# Design review: a minibinder against tick phosphatidylethanolamine binding protein

The target is phosphatidylethanolamine binding protein from Ixodidae.

Target sequence: MGSPFEEQHVIPDVIDEVPPHTLRDGFLEERLQRSRRYSAVGAPTAACTEATRAGLSSIRTICVFCRAHPDAPSRENPRYREWHHWLVVNVPGTTVANGEILSEYIGACPPRGTGLHRYVIVVYKQPERLTCDEKRLTAHSGERRCNFKIRDFAKKYHLGAPVSANFYLAEYDEHVPKIYDQLSGD

Starting binder sequence: SSEEQAASLKYILVFVLNISFRRVKELDPEELLELYKKYDDGDDDEIIEFIREKFKNYRRRAR

Every structure and binding effect described here is computed, and none is measured.

## 1. Y11->M

On the matter of Y11->M, predicted binding suffers badly. In the binder's first helix, Y11 rests against target A72, P73 and P111. Methionine reaches the same residues, although binder V14 loses contact with target Y180. A flat aromatic ring probably fits these prolines better than a flexible chain does. The starting binder remains the parent sequence.

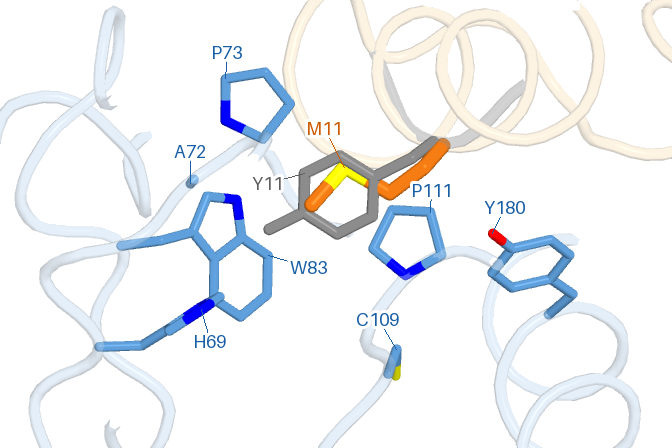
Y11->M, with the old side chain in gray, the new one in orange and target residues, including A72, P73 and P111, in blue. The close-ups each come from a single predicted structure, whose polar contacts are dashed; only those that persist from model to model count as bonds in the text.

## 2. N18->G

Should the binder carry N18->G, its affinity for the target is expected to hold steady. N18, in the loop after the first helix, lies against target E143 and hydrogen bonds to its backbone. Glycine only grazes target S141, G142 and E143. Either the bond contributes little or extra loop flexibility offsets its loss. The parent sequence keeps N18.

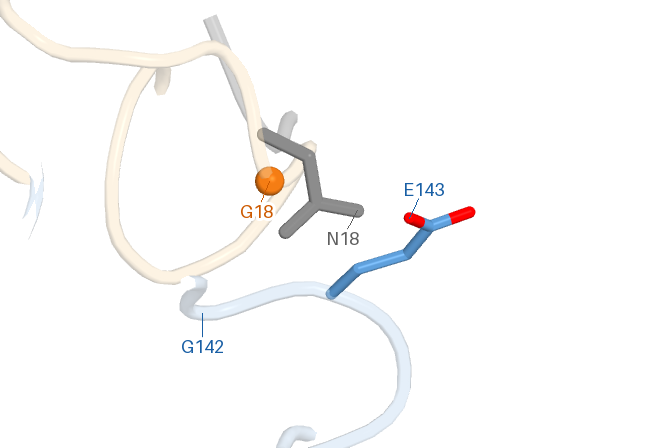
N18->G beside target G142 and E143.

## 3. Y11->T

Binding-wise, the Y11->T variant is predicted to be severely impaired. Tyrosine covers target A72, P73 and P111, but the threonine design cannot be placed reliably, so its contacts are unknown. Together with the methionine result, this suggests that the patch needs a broad ring, which short, branched threonine cannot imitate. Y11 stays.

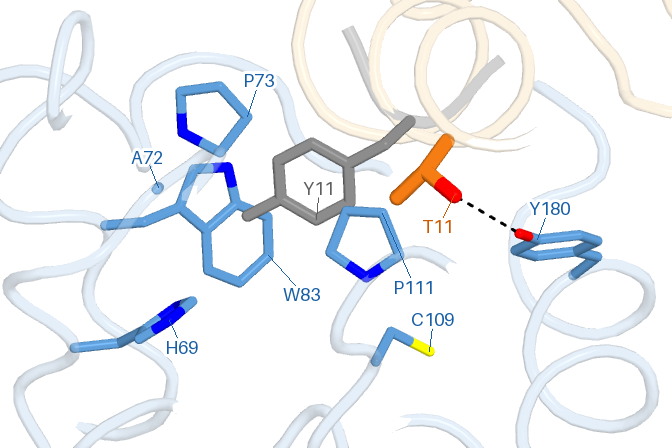
Y11->T among target residues including A72, P73, C109 and P111.

## 4. R22->N

With R22->N, modelled binding is essentially unaffected. In the binder's second helix, R22 forms a salt bridge with target D186. Asparagine instead touches target S184 and hydrogen bonds to its backbone, while binder S20 gains a hydrogen bond to target D186. One set of polar contacts appears to stand in for another, and the mutation is not carried forward.

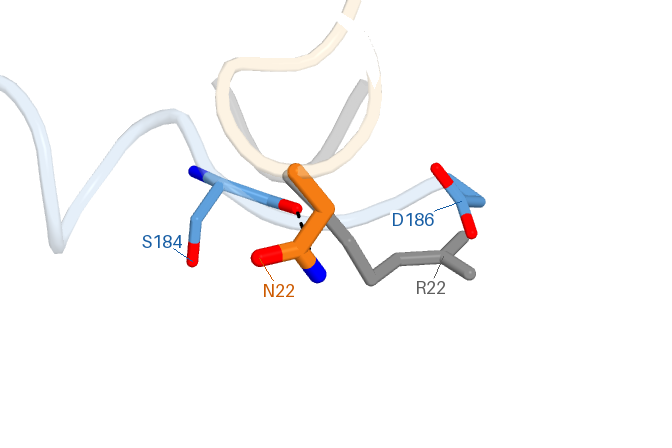
R22->N near target S184 and D186.

## 5. I12->V

Should the binder carry I12->V, its predicted affinity stays about level. Both side chains reach from the first helix to target P73 and Y80. Valine preserves the branched, nonpolar shape, so isoleucine's extra carbon seems to add little. The parent sequence retains I12.

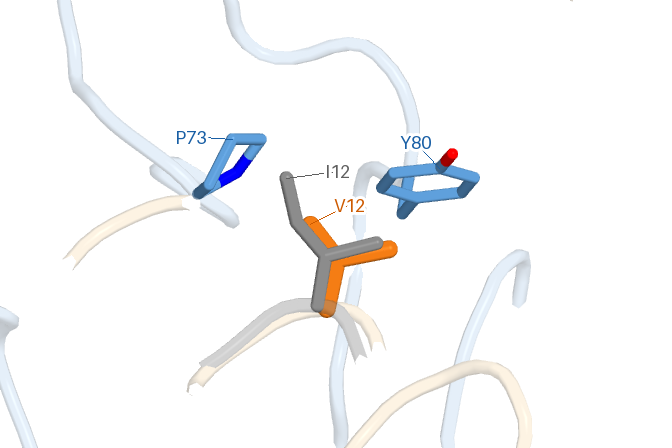
I12->V with target P73 and Y80.

## 6. G42->Q

Binding-wise, the G42->Q variant is impaired in the prediction. G42 lies in the loop between the binder's third and fourth helices, and both it and glutamine only brush target R79. The contacts do not explain the loss, though the loop may need a backbone shape that glycine adopts most easily. G42 stays.

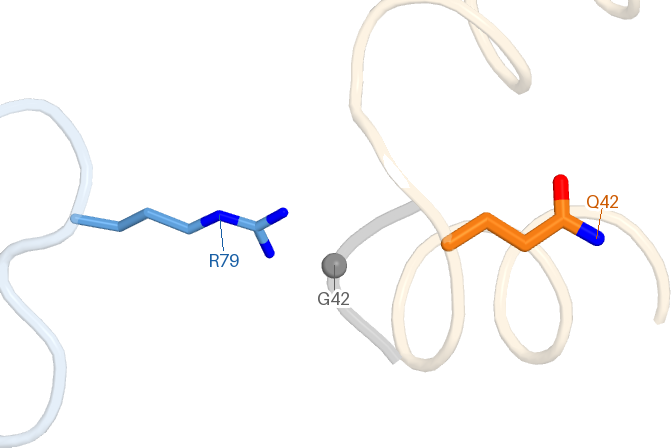
G42->Q next to target R79.

## 7. S8->I

On the matter of S8->I, predicted binding improves. The small, polar serine in the first helix scarcely reaches target P111 and T114, whereas isoleucine settles against target P73 and T114. The larger nonpolar side chain plausibly fills unused space and extends the patch that binder Y11 and I12 form around target P73. This design becomes the parent sequence.

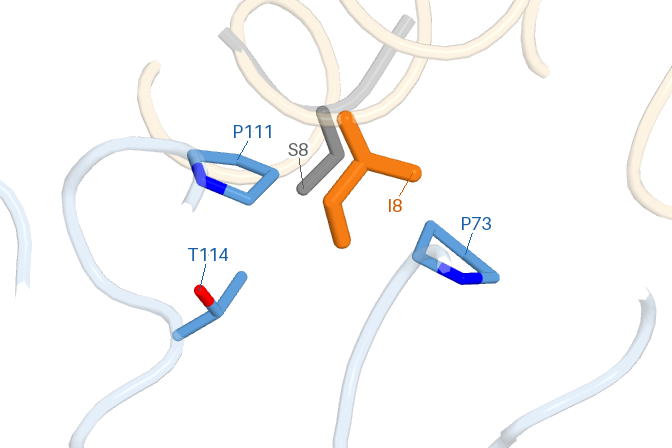
S8->I with target P73, P111 and T114.

## 8. F15->M

Should the binder carry F15->M, its affinity for the target is expected to rise. At this first-helix position, both residues nestle among target W83, C109, Y180 and L183 and make a backbone hydrogen bond to W83.

The differences lie nearby. Binder Y11 gains contact with target C109, binder N18 adds a hydrogen bond to the backbone of target G142, and binder F21 reaches target P177. Binder R22 loses its salt bridge with target D186. Flexible methionine may adapt to the hydrophobic pocket and let its neighbors seat more closely. M15 joins I8 in the parent sequence.

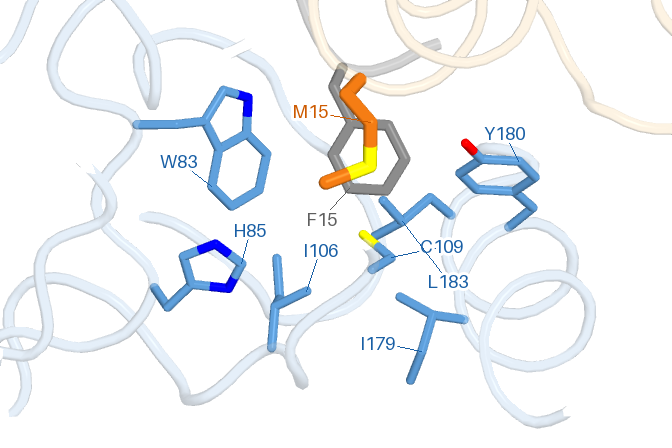
F15->M among target residues including W83, C109, Y180 and L183.

## 9. Y39->Q

In computed binding, the Y39->Q variant is impaired. From the third helix, Y39 lies against target R79 and Y80 and makes a backbone hydrogen bond to R79. Glutamine holds no lasting contact with the target.

Elsewhere, binder E46 forms a salt bridge with target R79, binder I47 touches the same arginine, and binder A7 meets target P111, while binder Y11 loses target C109. The new contacts apparently cannot replace those of the aromatic residue, and Y39 stays.

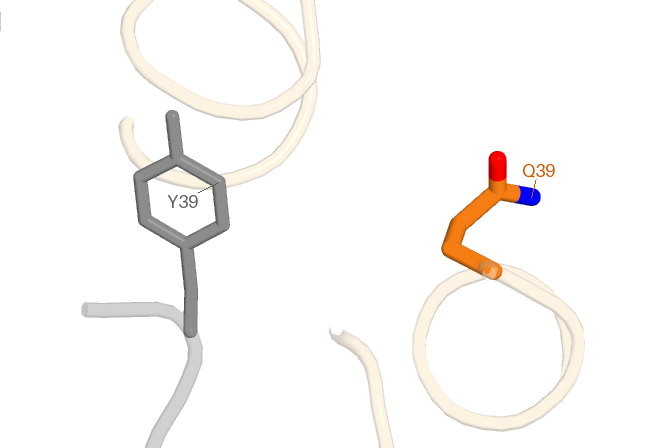
Y39->Q, with the old binder laid onto the new pose and no target residue close enough to draw.

## 10. Y39->F

As for Y39->F, predicted binding is largely unaffected. Phenylalanine keeps tyrosine's contacts with target R79 and Y80, including the backbone hydrogen bond, and also touches target P73. Set beside the glutamine result, this suggests that the ring matters and the hydroxyl is dispensable. With no clear gain, the parent sequence keeps Y39.

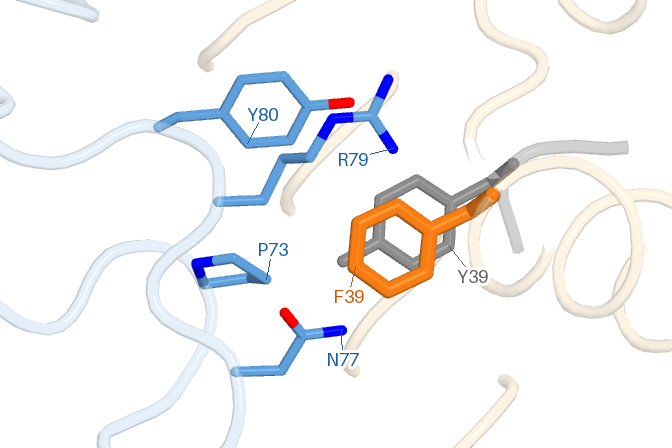
Y39->F with target P73, N77, R79 and Y80.

## 11. F21->Y

Should the binder carry F21->Y, its modelled affinity holds steady. Either ring extends from the second helix to lie against target P177, Y180 and D181. The added hydroxyl seems to be accommodated without finding a hydrogen bond partner on the target. F21 is retained.

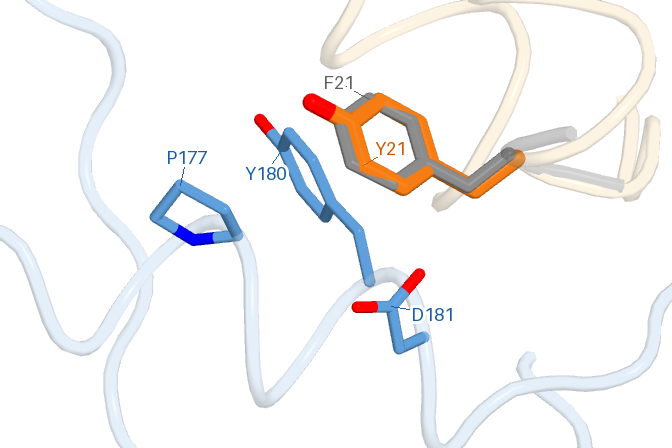
F21->Y beside target P177, Y180 and D181.

## 12. S20->D

Binding-wise, the S20->D variant is predicted to be about unchanged. S20, in the loop before the second helix, makes only glancing contact with target S184. Aspartate sits against that serine and hydrogen bonds to it, but binder N18 loses its bond to the backbone of target G142. The gain and loss may cancel, and S20 stays.

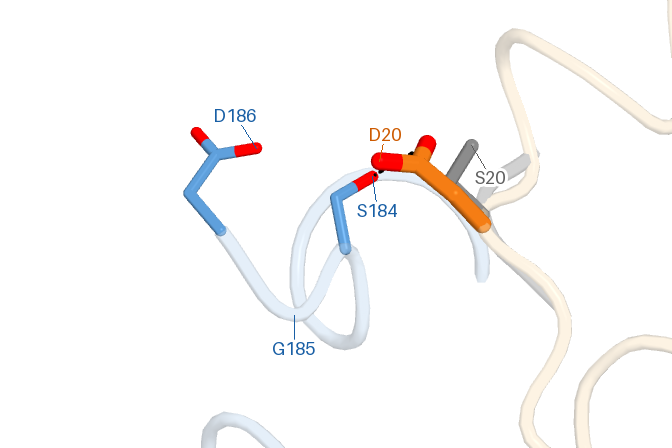
S20->D near target S184, G185 and D186.

## 13. V16->I

On the matter of V16->I, computed binding hardly moves. V16, in the first helix, contacts target Y80 and C146, and isoleucine does the same. The site appears to have room for another carbon but offers it no new partner. The parent sequence keeps V16.

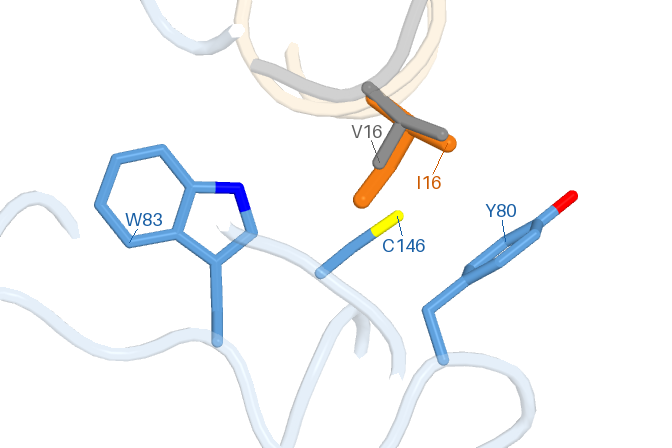
V16->I with target Y80, W83 and C146.

## 14. I8->V

Should the binder carry I8->V, its affinity is expected to remain much the same. Valine keeps isoleucine's contact with target P73 but gives up target T114, and binder N18 loses its hydrogen bond to target G142. Since the original serine lacks the P73 contact, nonpolar cover of that proline may be what counts at this position. I8 is retained.

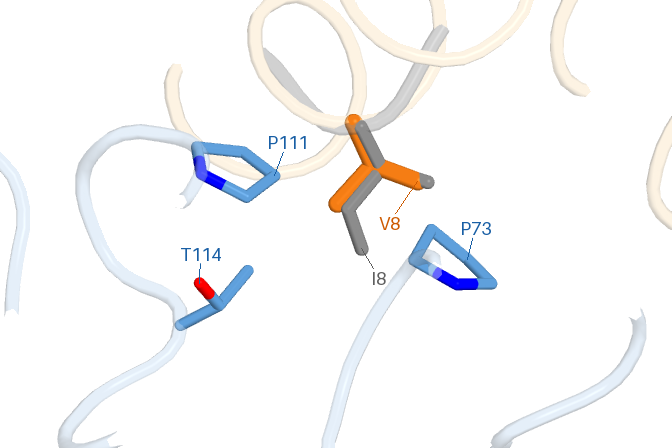
I8->V beside target P73, P111 and T114.

## 15. K10->E

In predicted binding, the K10->E variant is effectively unchanged. K10, in the first helix, only skims target Y180, while glutamate rests against it. However, binder E4 now lies close to the similarly charged target E76, and binder Y11 loses contact with target C109. These effects may offset one another, and the charge reversal is not carried forward.

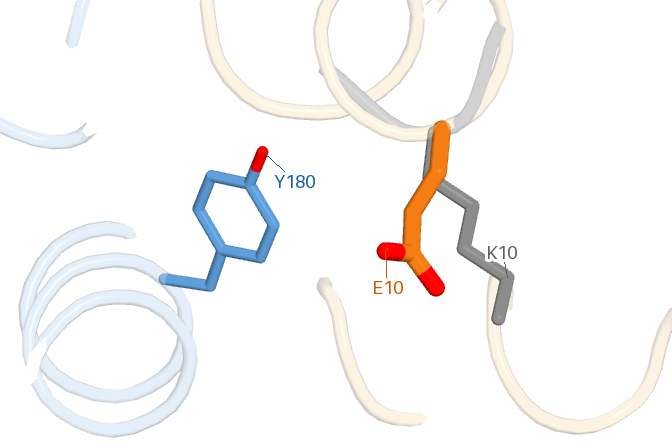
K10->E next to target Y180.

## 16. G42->Y

With G42->Y, modelled binding suffers. Despite its size, tyrosine makes only the faint contact with target R79 that glycine does, and binder V14 loses contact with target L183. Two quite different side chains now fare worse here, which supports the inference that the loop relies on glycine's backbone freedom. G42 stays.

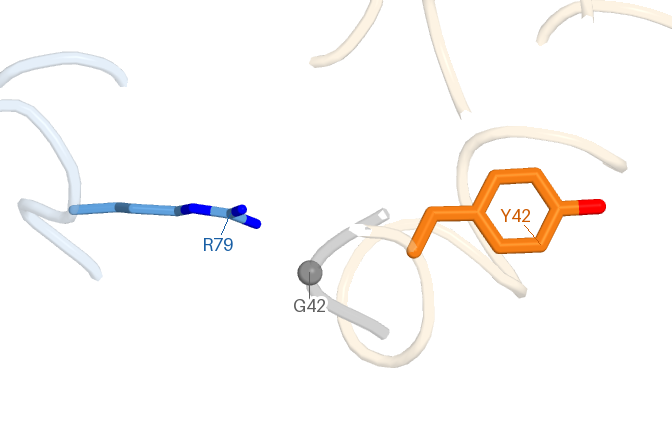
G42->Y near target R79.

## 17. S20->I

Should the binder carry S20->I, its affinity for the target is predicted to fall sharply. Serine only grazes target S184, and the isoleucine design yields no trustworthy bound arrangement, so contacts cannot explain the drop. Because aspartate is tolerated, this loop may accept small polar residues but be distorted by a bulky, branched hydrophobic one. The parent sequence keeps S20.

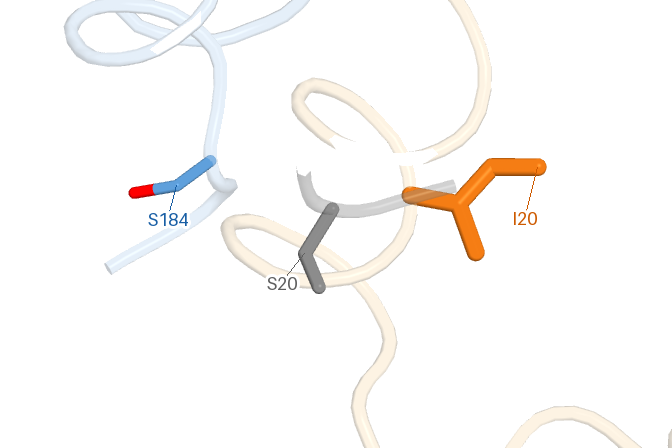
S20->I near target S184, with the variant laid onto the earlier design's pose.

## What this target wants from a binder

The best design overall is design 8, which carries S8->I and F15->M. It is predicted to bind better than the starting binder, and its interface is modelled with confidence.

Final binder sequence: SSEEQAAILKYILVMVLNISFRRVKELDPEELLELYKKYDDGDDDEIIEFIREKFKNYRRRAR

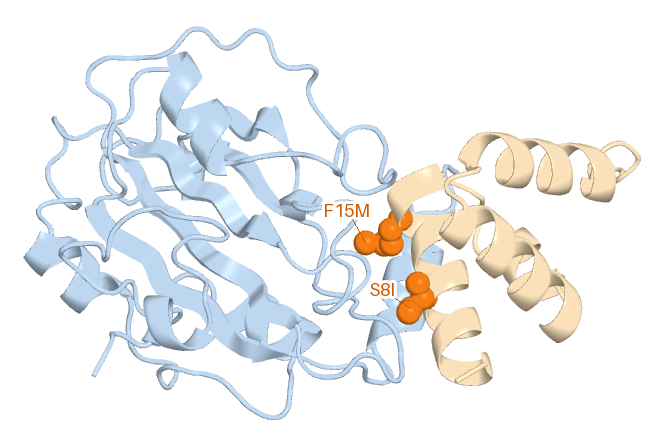
The whole final complex, with the target in pale blue, the binder in pale orange and the side chains from S8->I and F15->M as orange spheres.

The predictions favor a largely hydrophobic face on the binder's first helix. Position 8 suits isoleucine or valine against target P73. Position 11 favors tyrosine against target A72, P73 and P111, and position 15 prefers methionine to phenylalanine among target W83, C109, Y180 and L183. Positions 12 and 16, which both meet target Y80, accept either valine or isoleucine.

Aromatic residues support this helix. Phenylalanine or tyrosine serves at binder position 39, against target R79 and Y80, and at position 21, against target P177, Y180 and D181. Binder V14 contacts target Y180 and L183, and binder D44 forms a salt bridge with target R79 and a hydrogen bond with target Y80, but neither position is tested by mutation. The substitutions tried at binder K10, N18 and R22 make little difference to predicted binding.

The predictions disfavor giving up the ring at binder position 11 or 39, replacing the loop glycine at 42, or putting isoleucine at 20, where a small polar residue such as serine or aspartate is the safer choice.